Side-chain requirements of a minibinder against a ComN-like regulator

The helical site studied here, on a ComN-like post-transcriptional regulator from Bacillaceae, posed a problem of mixed chemistry. Aromatic and aliphatic side chains lay among polar ones, so a binder had to cover nonpolar surface without stranding groups that would otherwise hydrogen bond to water. All structures and effects on binding described here were predicted by computer, and none was measured in the laboratory.

Target sequence: MTAHPYERWHSTLYPFLVSKMEELQLLGYPEATTAEVWSYLLHKKWKKPKEDVFLHQLVQDVMSVSVSGYMTFLTVEAYKAPAFDLKGLT

Starting minibinder, 87 residues: MRFFAADRPEAVRQFGEALAYFSDEVDQEVLDLVVLFFAHFLEYASRSGMSPEEAERAALEKFDEDEREAIEELMEAFLEAVERRRR

Predicted structure:
């Protein structure tokens, strides 16, 4: 199992993840966490990572996370969750 | 760095806007240096008892003399662009 190639940037990107989390919380999503923002980036926005990426481009990706994209991703993840949530959504 | 908003979410937003504005006009390596500097700055500024001035100095200490010069020049341009947009 291979780690995502951008995992090495987590610590550098973390303050920007916190800022995005705080933005989402202010927009009415108090449950937002940096882990969820990070998961959204890894699995949706960076699903096909590029080999020659610059750090400033990754920061722009974090800052561009929209409420709608984030919420759509969370809805899809709820469908994938273990039995607790998935069967309850019918 | 007194031209960034004191509110951290707004300061990060202003930085991101400036970064996008300069993204095609500045060497990519210099843009990455400023991102690393700002990330360190935000981390230090979040610590109890550290002033913005102390956080800036601590963040700059992560870089060598040539890198600091490049960071300071670009950060000045960022702050000027942010100030112009506020007018």
């Amino acid at each position: 199992m291979t780690a995502h190639p951008y995992e090495r940037w987590h610590s550098t990107l973390y303050p920007f993840l916190v800022s995005k989390m705080e933005e989402l919380q202010l927009l009415g999503y108090p449950e937002a966490t940096t882990a969820e923002v990070w998961s959204y980036l890894l699995h949706k926005k960076w699903k096909k990572p590029k080999e020659d990426v610059f750090l400033h481009q990754l920061v722009q990706d974090v800052m561009s996370v929209s409420v709608s994209g984030y919420m759509t991703f969370l809805t899809v993840e709820a469908y994938k969750a273990p039995a607790f949530d998935l069967k309850g959504l019918t | 760095m007194r031209f960034f908003a004191a509110d951290r979410p707004e300061a990060v937003r202003q930085f991101g806007e400036a970064l996008a504005y300069f993204s095609d006009e500045v060497d990519q390596e210099v843009l990455d240096l400023v991102v690393l500097f700002f990330a360190h700055f935000l981390e230090y500024a979040s610590r109890s008892g550290m002033s913005p001035e102390e956080a800036e100095r601590a963040a700059l200490e992560k870089f060598d003399e040539d890198e600091r010069e490049a960071i300071e020049e670009l950060m000045e341009a960022f702050l000027e662009a942010v100030e112009r947009r506020r007018r």

The binder initially laid its first helix against target Phe16, Ser19, His56, Val59, Gln60 and Met63, while its second reached from target Phe54 and Leu55 across to Thr12 and Pro15. Each mutant was made from, and compared with, the best design so far, called the template. All mutations refer to the binder.

The first mutant was L19I/D32L/F38Y. Leu19, in helix 1, had rested against target His56, Val59 and Gln60. In helix 2, Asp32 had touched target Phe54 and Leu55 and hydrogen bonded to the backbone of Leu55 and His56, while Phe38 met target Phe16. Computed binding fell steeply. The complex could not be modelled reliably, so no new contacts could be assigned. Leucine cannot accept hydrogen bonds as aspartate does, which offered one explanation, but the other mutations may have contributed.

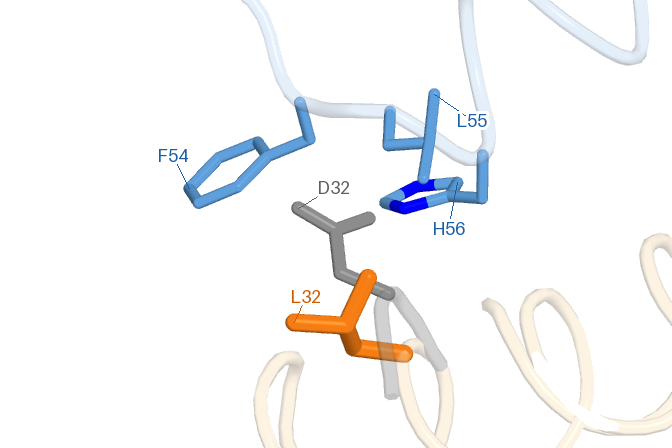
D32L beside target Phe54, Leu55 and His56, with the old side chain in gray, the new one in orange and target residues in blue. Dashes in these pictures mark polar contacts in a single prediction; a bond that most other predictions lack is treated as absent in the text.

D32E/L36E lengthened Asp32 and put a charge in place of Leu36, which lay on target Thr12 and Leu55 from helix 2. Predicted binding was weaker. Glu32 still touched Leu55 but made no backbone hydrogen bonds, and Glu36 only grazed Leu55. The extra methylene may have carried the carboxylate at position 32 past its partners, although a charge beside a nonpolar residue could also have been costly.

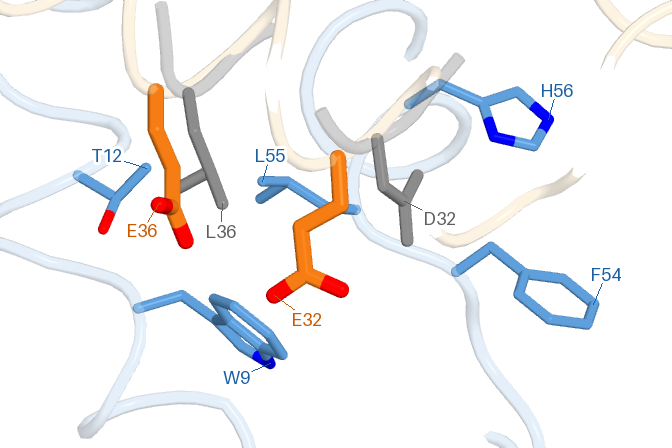
D32E/L36E with target Trp9, Thr12, Phe54, Leu55 and His56.

L36Q altered the same contact with target Thr12 and Leu55 on its own. Computed binding held steady. Gln36 scarcely reached Leu55, so the leucine's packing appeared dispensable. This pointed toward position 32 as the cause of the preceding loss, without excluding an effect of the charge on Glu36.

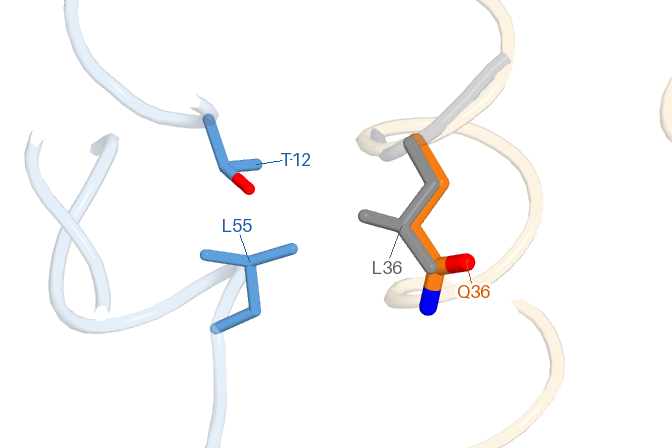
L36Q with target Thr12 and Leu55.

Ala39, in helix 2, had only brushed target Thr12, Pro15 and Phe16 before the mutation A39V. The mutant came out ahead in the prediction and became the template. Val39 settled against Thr12, while binder Val12 lost contact with target Met63. The added methyl groups probably filled space that alanine had left open.

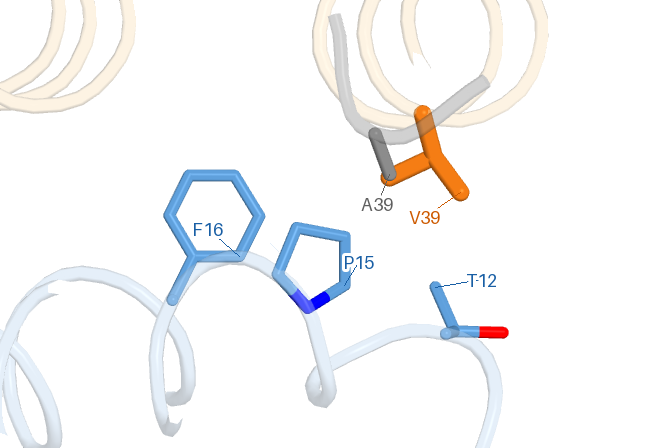
A39V with target Thr12, Pro15 and Phe16.

V12Q/S23Q/V39L replaced Val12, which sat on target Phe16 and Ser19, Ser23, which lay at the fringe of target Gln60 from the same helix, and the new Val39 on target Thr12. Predicted binding was much weaker. Gln12 hydrogen bonded to Ser19 and touched Met63 but left Phe16, Gln23 grazed His56 and Gln60, and Leu39 spread over Thr12, Pro15 and Phe16. Added contacts were thus no guarantee of a better design. A polar amide near Phe16 or crowding by leucine could have been responsible.

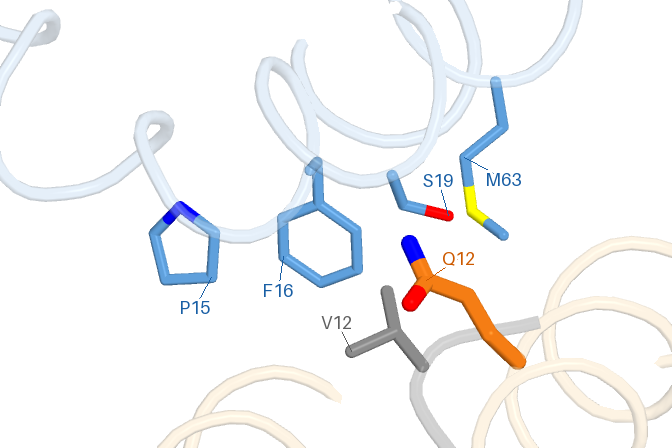
V12Q with target Pro15, Phe16, Ser19 and Met63.

F15W enlarged the ring in helix 1 that lay against target Phe16. Computed binding went down sharply. Trp15 found no stable contact with the target, and binder Val35 came away from target Val59, although Val12 regained Met63. The indole seemed not to fit where the phenyl ring had, and may have disturbed the seating of both helices.

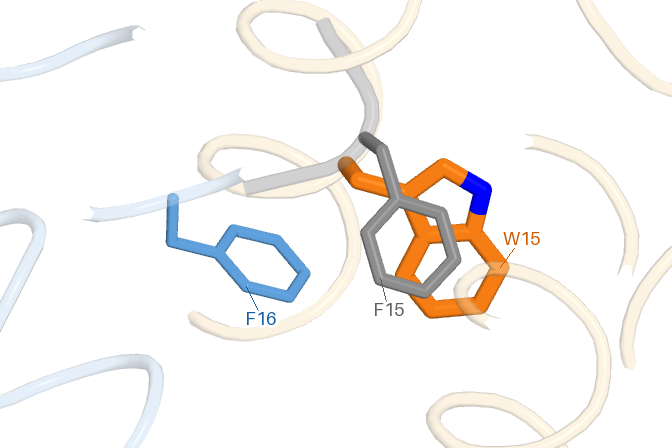
F15W with target Phe16.

With L19S, a small polar residue replaced the leucine covering target His56, Val59 and Gln60. This mutation was expected to hurt binding. Ser19 of the binder made a backbone hydrogen bond to Gln60 but retained none of the packing, suggesting that nonpolar bulk was worth more here than that bond.

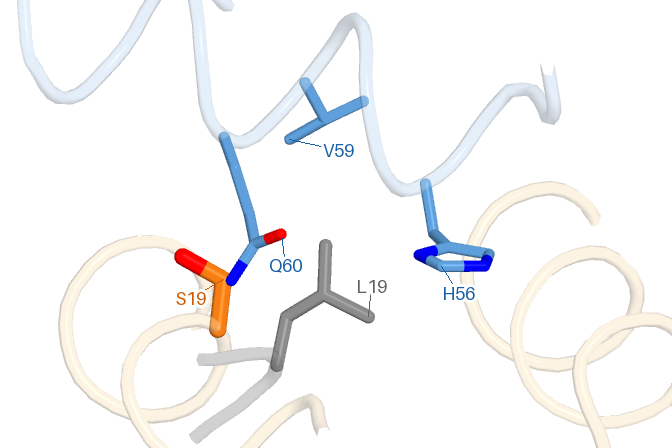
L19S with target His56, Val59 and Gln60.

R8P/D64S removed Arg8, in helix 1, which formed a salt bridge with target Glu22, and Asp64, a loop residue with no lasting target contact. Predicted binding was essentially unchanged. Neither new residue engaged the target. The salt bridge apparently contributed little, as is common for ion pairs that compete with water.

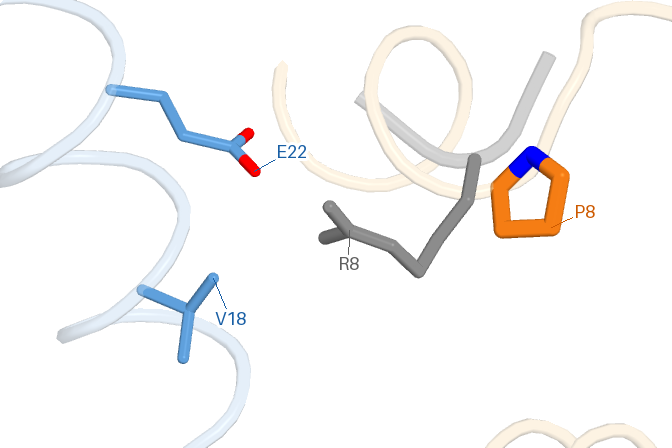
R8P with target Val18 and Glu22.

E29Y introduced a ring in helix 2, where the glutamate had just skimmed target Phe54. The mutant came out level with the template in the prediction. Tyr29 did lie against Phe54, and the contacts did not explain why this brought no benefit.

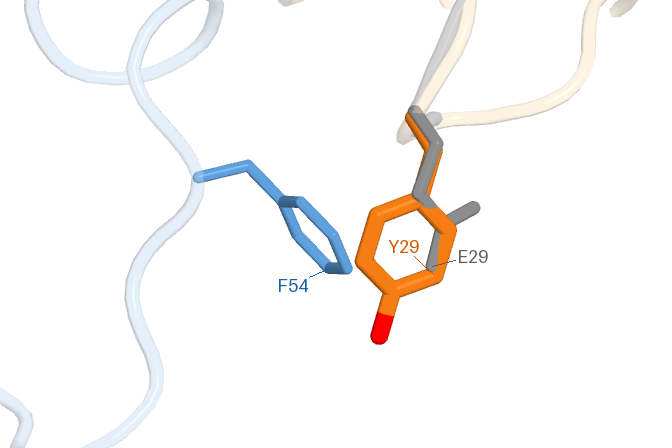
E29Y with target Phe54.

F15Y/A20S/V39A added hydroxyl groups to Phe15, on target Phe16, and Ala20, marginally touching target Gln60, while undoing the valine on target Thr12. Computed binding went down. Tyr15 moved to Met63, Ser20 stayed marginal, and Ala39 and binder Leu42 met Phe16. Binder Val12 lost Phe16, and Leu19 lost Val59. The earlier gain from A39V suggested that its reversal explained some of the decline, though tyrosine, like tryptophan, had also left Phe16.

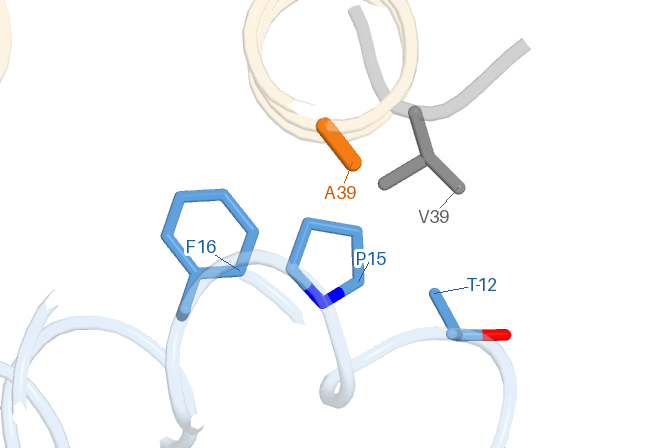
V39A with target Thr12, Pro15 and Phe16.

V12I/G16A/Q28N involved both helices. Val12 lay on target Phe16 and Ser19, and Gly16 no longer held the backbone hydrogen bond to target Gln60 seen at the start. Gln28, in helix 2, touched target Phe54 and hydrogen bonded to His56. Predicted binding was stronger, and all three mutations were carried forward. Ile12 additionally reached Pro15, Ala16 restored the bond to Gln60 and touched Met63, and Asn28 kept the glutamine's interactions while also packing against His56. A closer fit and alanine's greater helix propensity were plausible reasons, but no mutation could be credited individually.

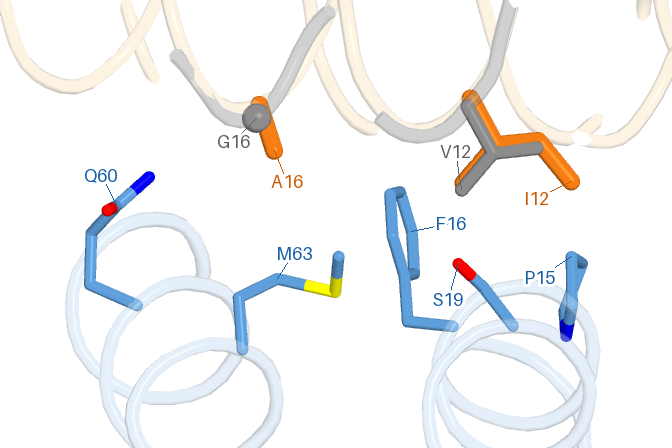
V12I and G16A with target Pro15, Phe16, Ser19, Gln60 and Met63.

P9R/V82R replaced Pro9, in helix 1 and barely within reach of target Glu22, and Val82, in helix 4 and without steady target contact. Computed binding went up, making this the new template. Arg9 lay along Glu22 and formed a salt bridge with it, and Arg8 recovered its own bridge, which had lapsed. Arg82 remained off the interface. Charge pairing was the likeliest visible cause, though removing a helical proline or changing position 82 might also have helped.

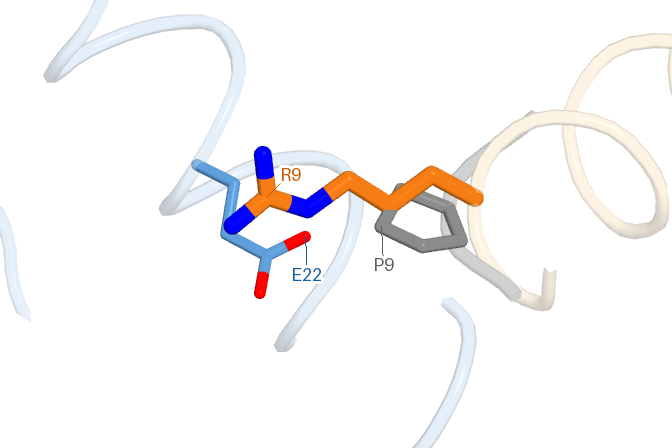
P9R with target Glu22.

E29P/L31E changed two residues of helix 2: Glu29, at the edge of target Phe54, and Leu31, which rested on target His56. The mutant came out far behind in the prediction. Pro29 remained peripheral, Glu31 touched and hydrogen bonded to His56, and binder Asp27 met Phe54. However, Asn28 lost both Phe54 and its bond to His56, and Ala16 lost its bond to Gln60. Either helix distortion by proline or partial burial of a carboxylate could have unsettled this region.

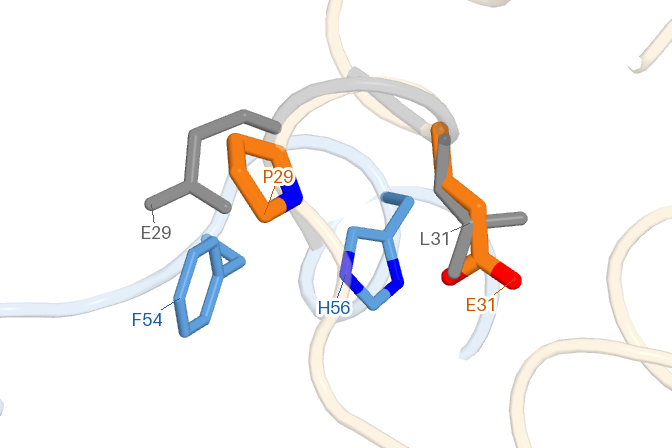
L31E and E29P with target Phe54 and His56.

R8P/E25L/V34A removed the Arg8 bridge to target Glu22 again, and changed Glu25 in helix 1 and Val34 in helix 2, neither of which consistently touched the target. Computed binding hardly moved, and the template was retained. None of the replacements made a stable contact. Arg8 once more appeared dispensable, here with Arg9 available beside it.

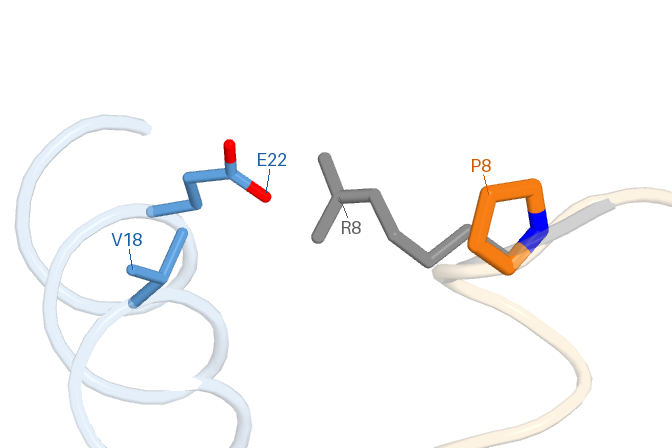
R8P with target Val18 and Glu22.

F3Y added a hydroxyl to a loop residue near the binder's N terminus that had no regular contact with the target. It was expected neither to help nor to hurt. Tyr3 likewise stayed clear of the target, which probably explained the indifference.

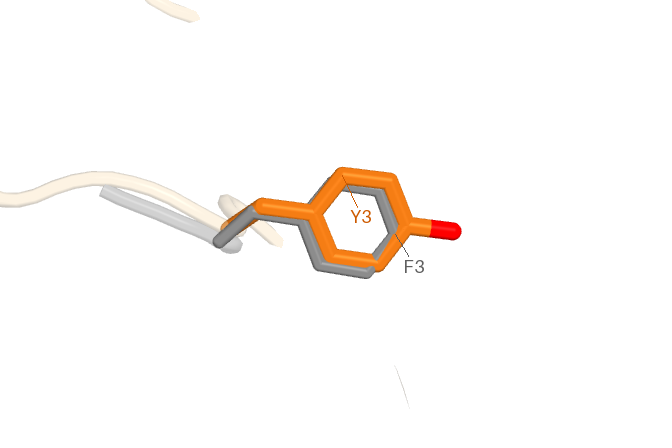
F3Y, with no target residue close enough to be drawn.

N28M exchanged the amide that touched target Phe54 and His56, and hydrogen bonded to the latter, for a thioether. Predicted binding weakened. Met28 packed on both residues and binder Glu29 gained contact with Phe54, but the hydrogen bond was gone. Since both glutamine and asparagine had supplied it, its loss was the likely cause.

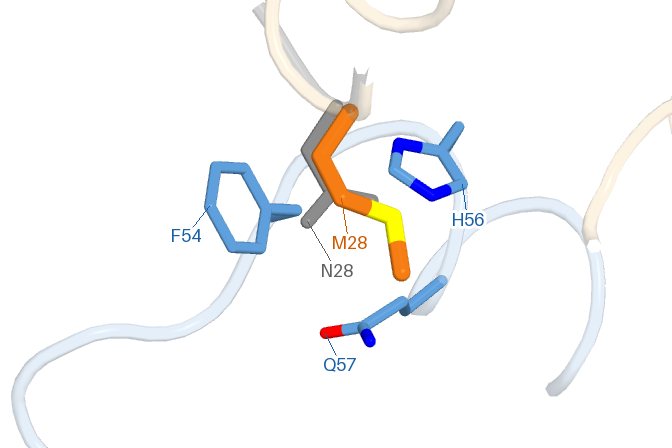
N28M with target Phe54, His56 and Gln57.

The best design overall was therefore the P9R/V82R mutant, which also carried V12I, G16A, Q28N and A39V. Its predicted binding was much stronger than that of the starting design, and its interface was modelled with confidence. In that model, Ile12 touched target Phe16, Ser19 and Met63, and Val39 lay on target Phe16.

Final sequence: MRFFAADRREAIRQFAEALAYFSDEVDNEVLDLVVLFFVHFLEYASRSGMSPEEAERAALEKFDEDEREAIEELMEAFLEARERRRR

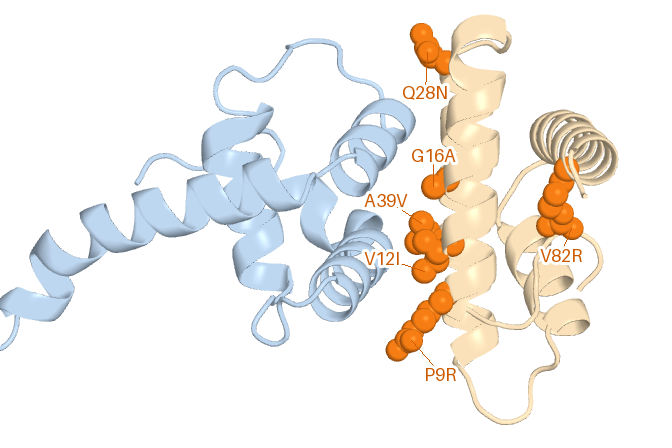
The final complex, with the target in pale blue, the binder in pale orange and side chains that differ from the start as orange spheres.

Taken together, the predictions favored closely fitted nonpolar side chains around target Phe16, Val59 and Met63. These were phenylalanine at binder position 15, leucine at 19 and valine at 39, with Ile12 and Ala16 supported as part of a combined change. Leu31, Val35, Phe38 and Leu42 completed the modelled packing, although none was tested alone. Around target Leu55 and His56, the predictions favored hydrogen-bonding groups: aspartate at 32 for the exposed backbone and an amide at 28 for the histidine. Arginine at 9, opposite target Glu22, also belonged to the preferred design, whereas positions 3, 8 and 36 tolerated the replacements tried.

The clearest things to avoid, according to the predictions, were a bulkier ring at 15, a small polar residue at 19 and loss of the hydrogen bond at 28. Combined mutants also argued, less directly, against replacing Asp32, putting glutamine at 12 or leucine at 39, and introducing proline at 29 or a charge at 31.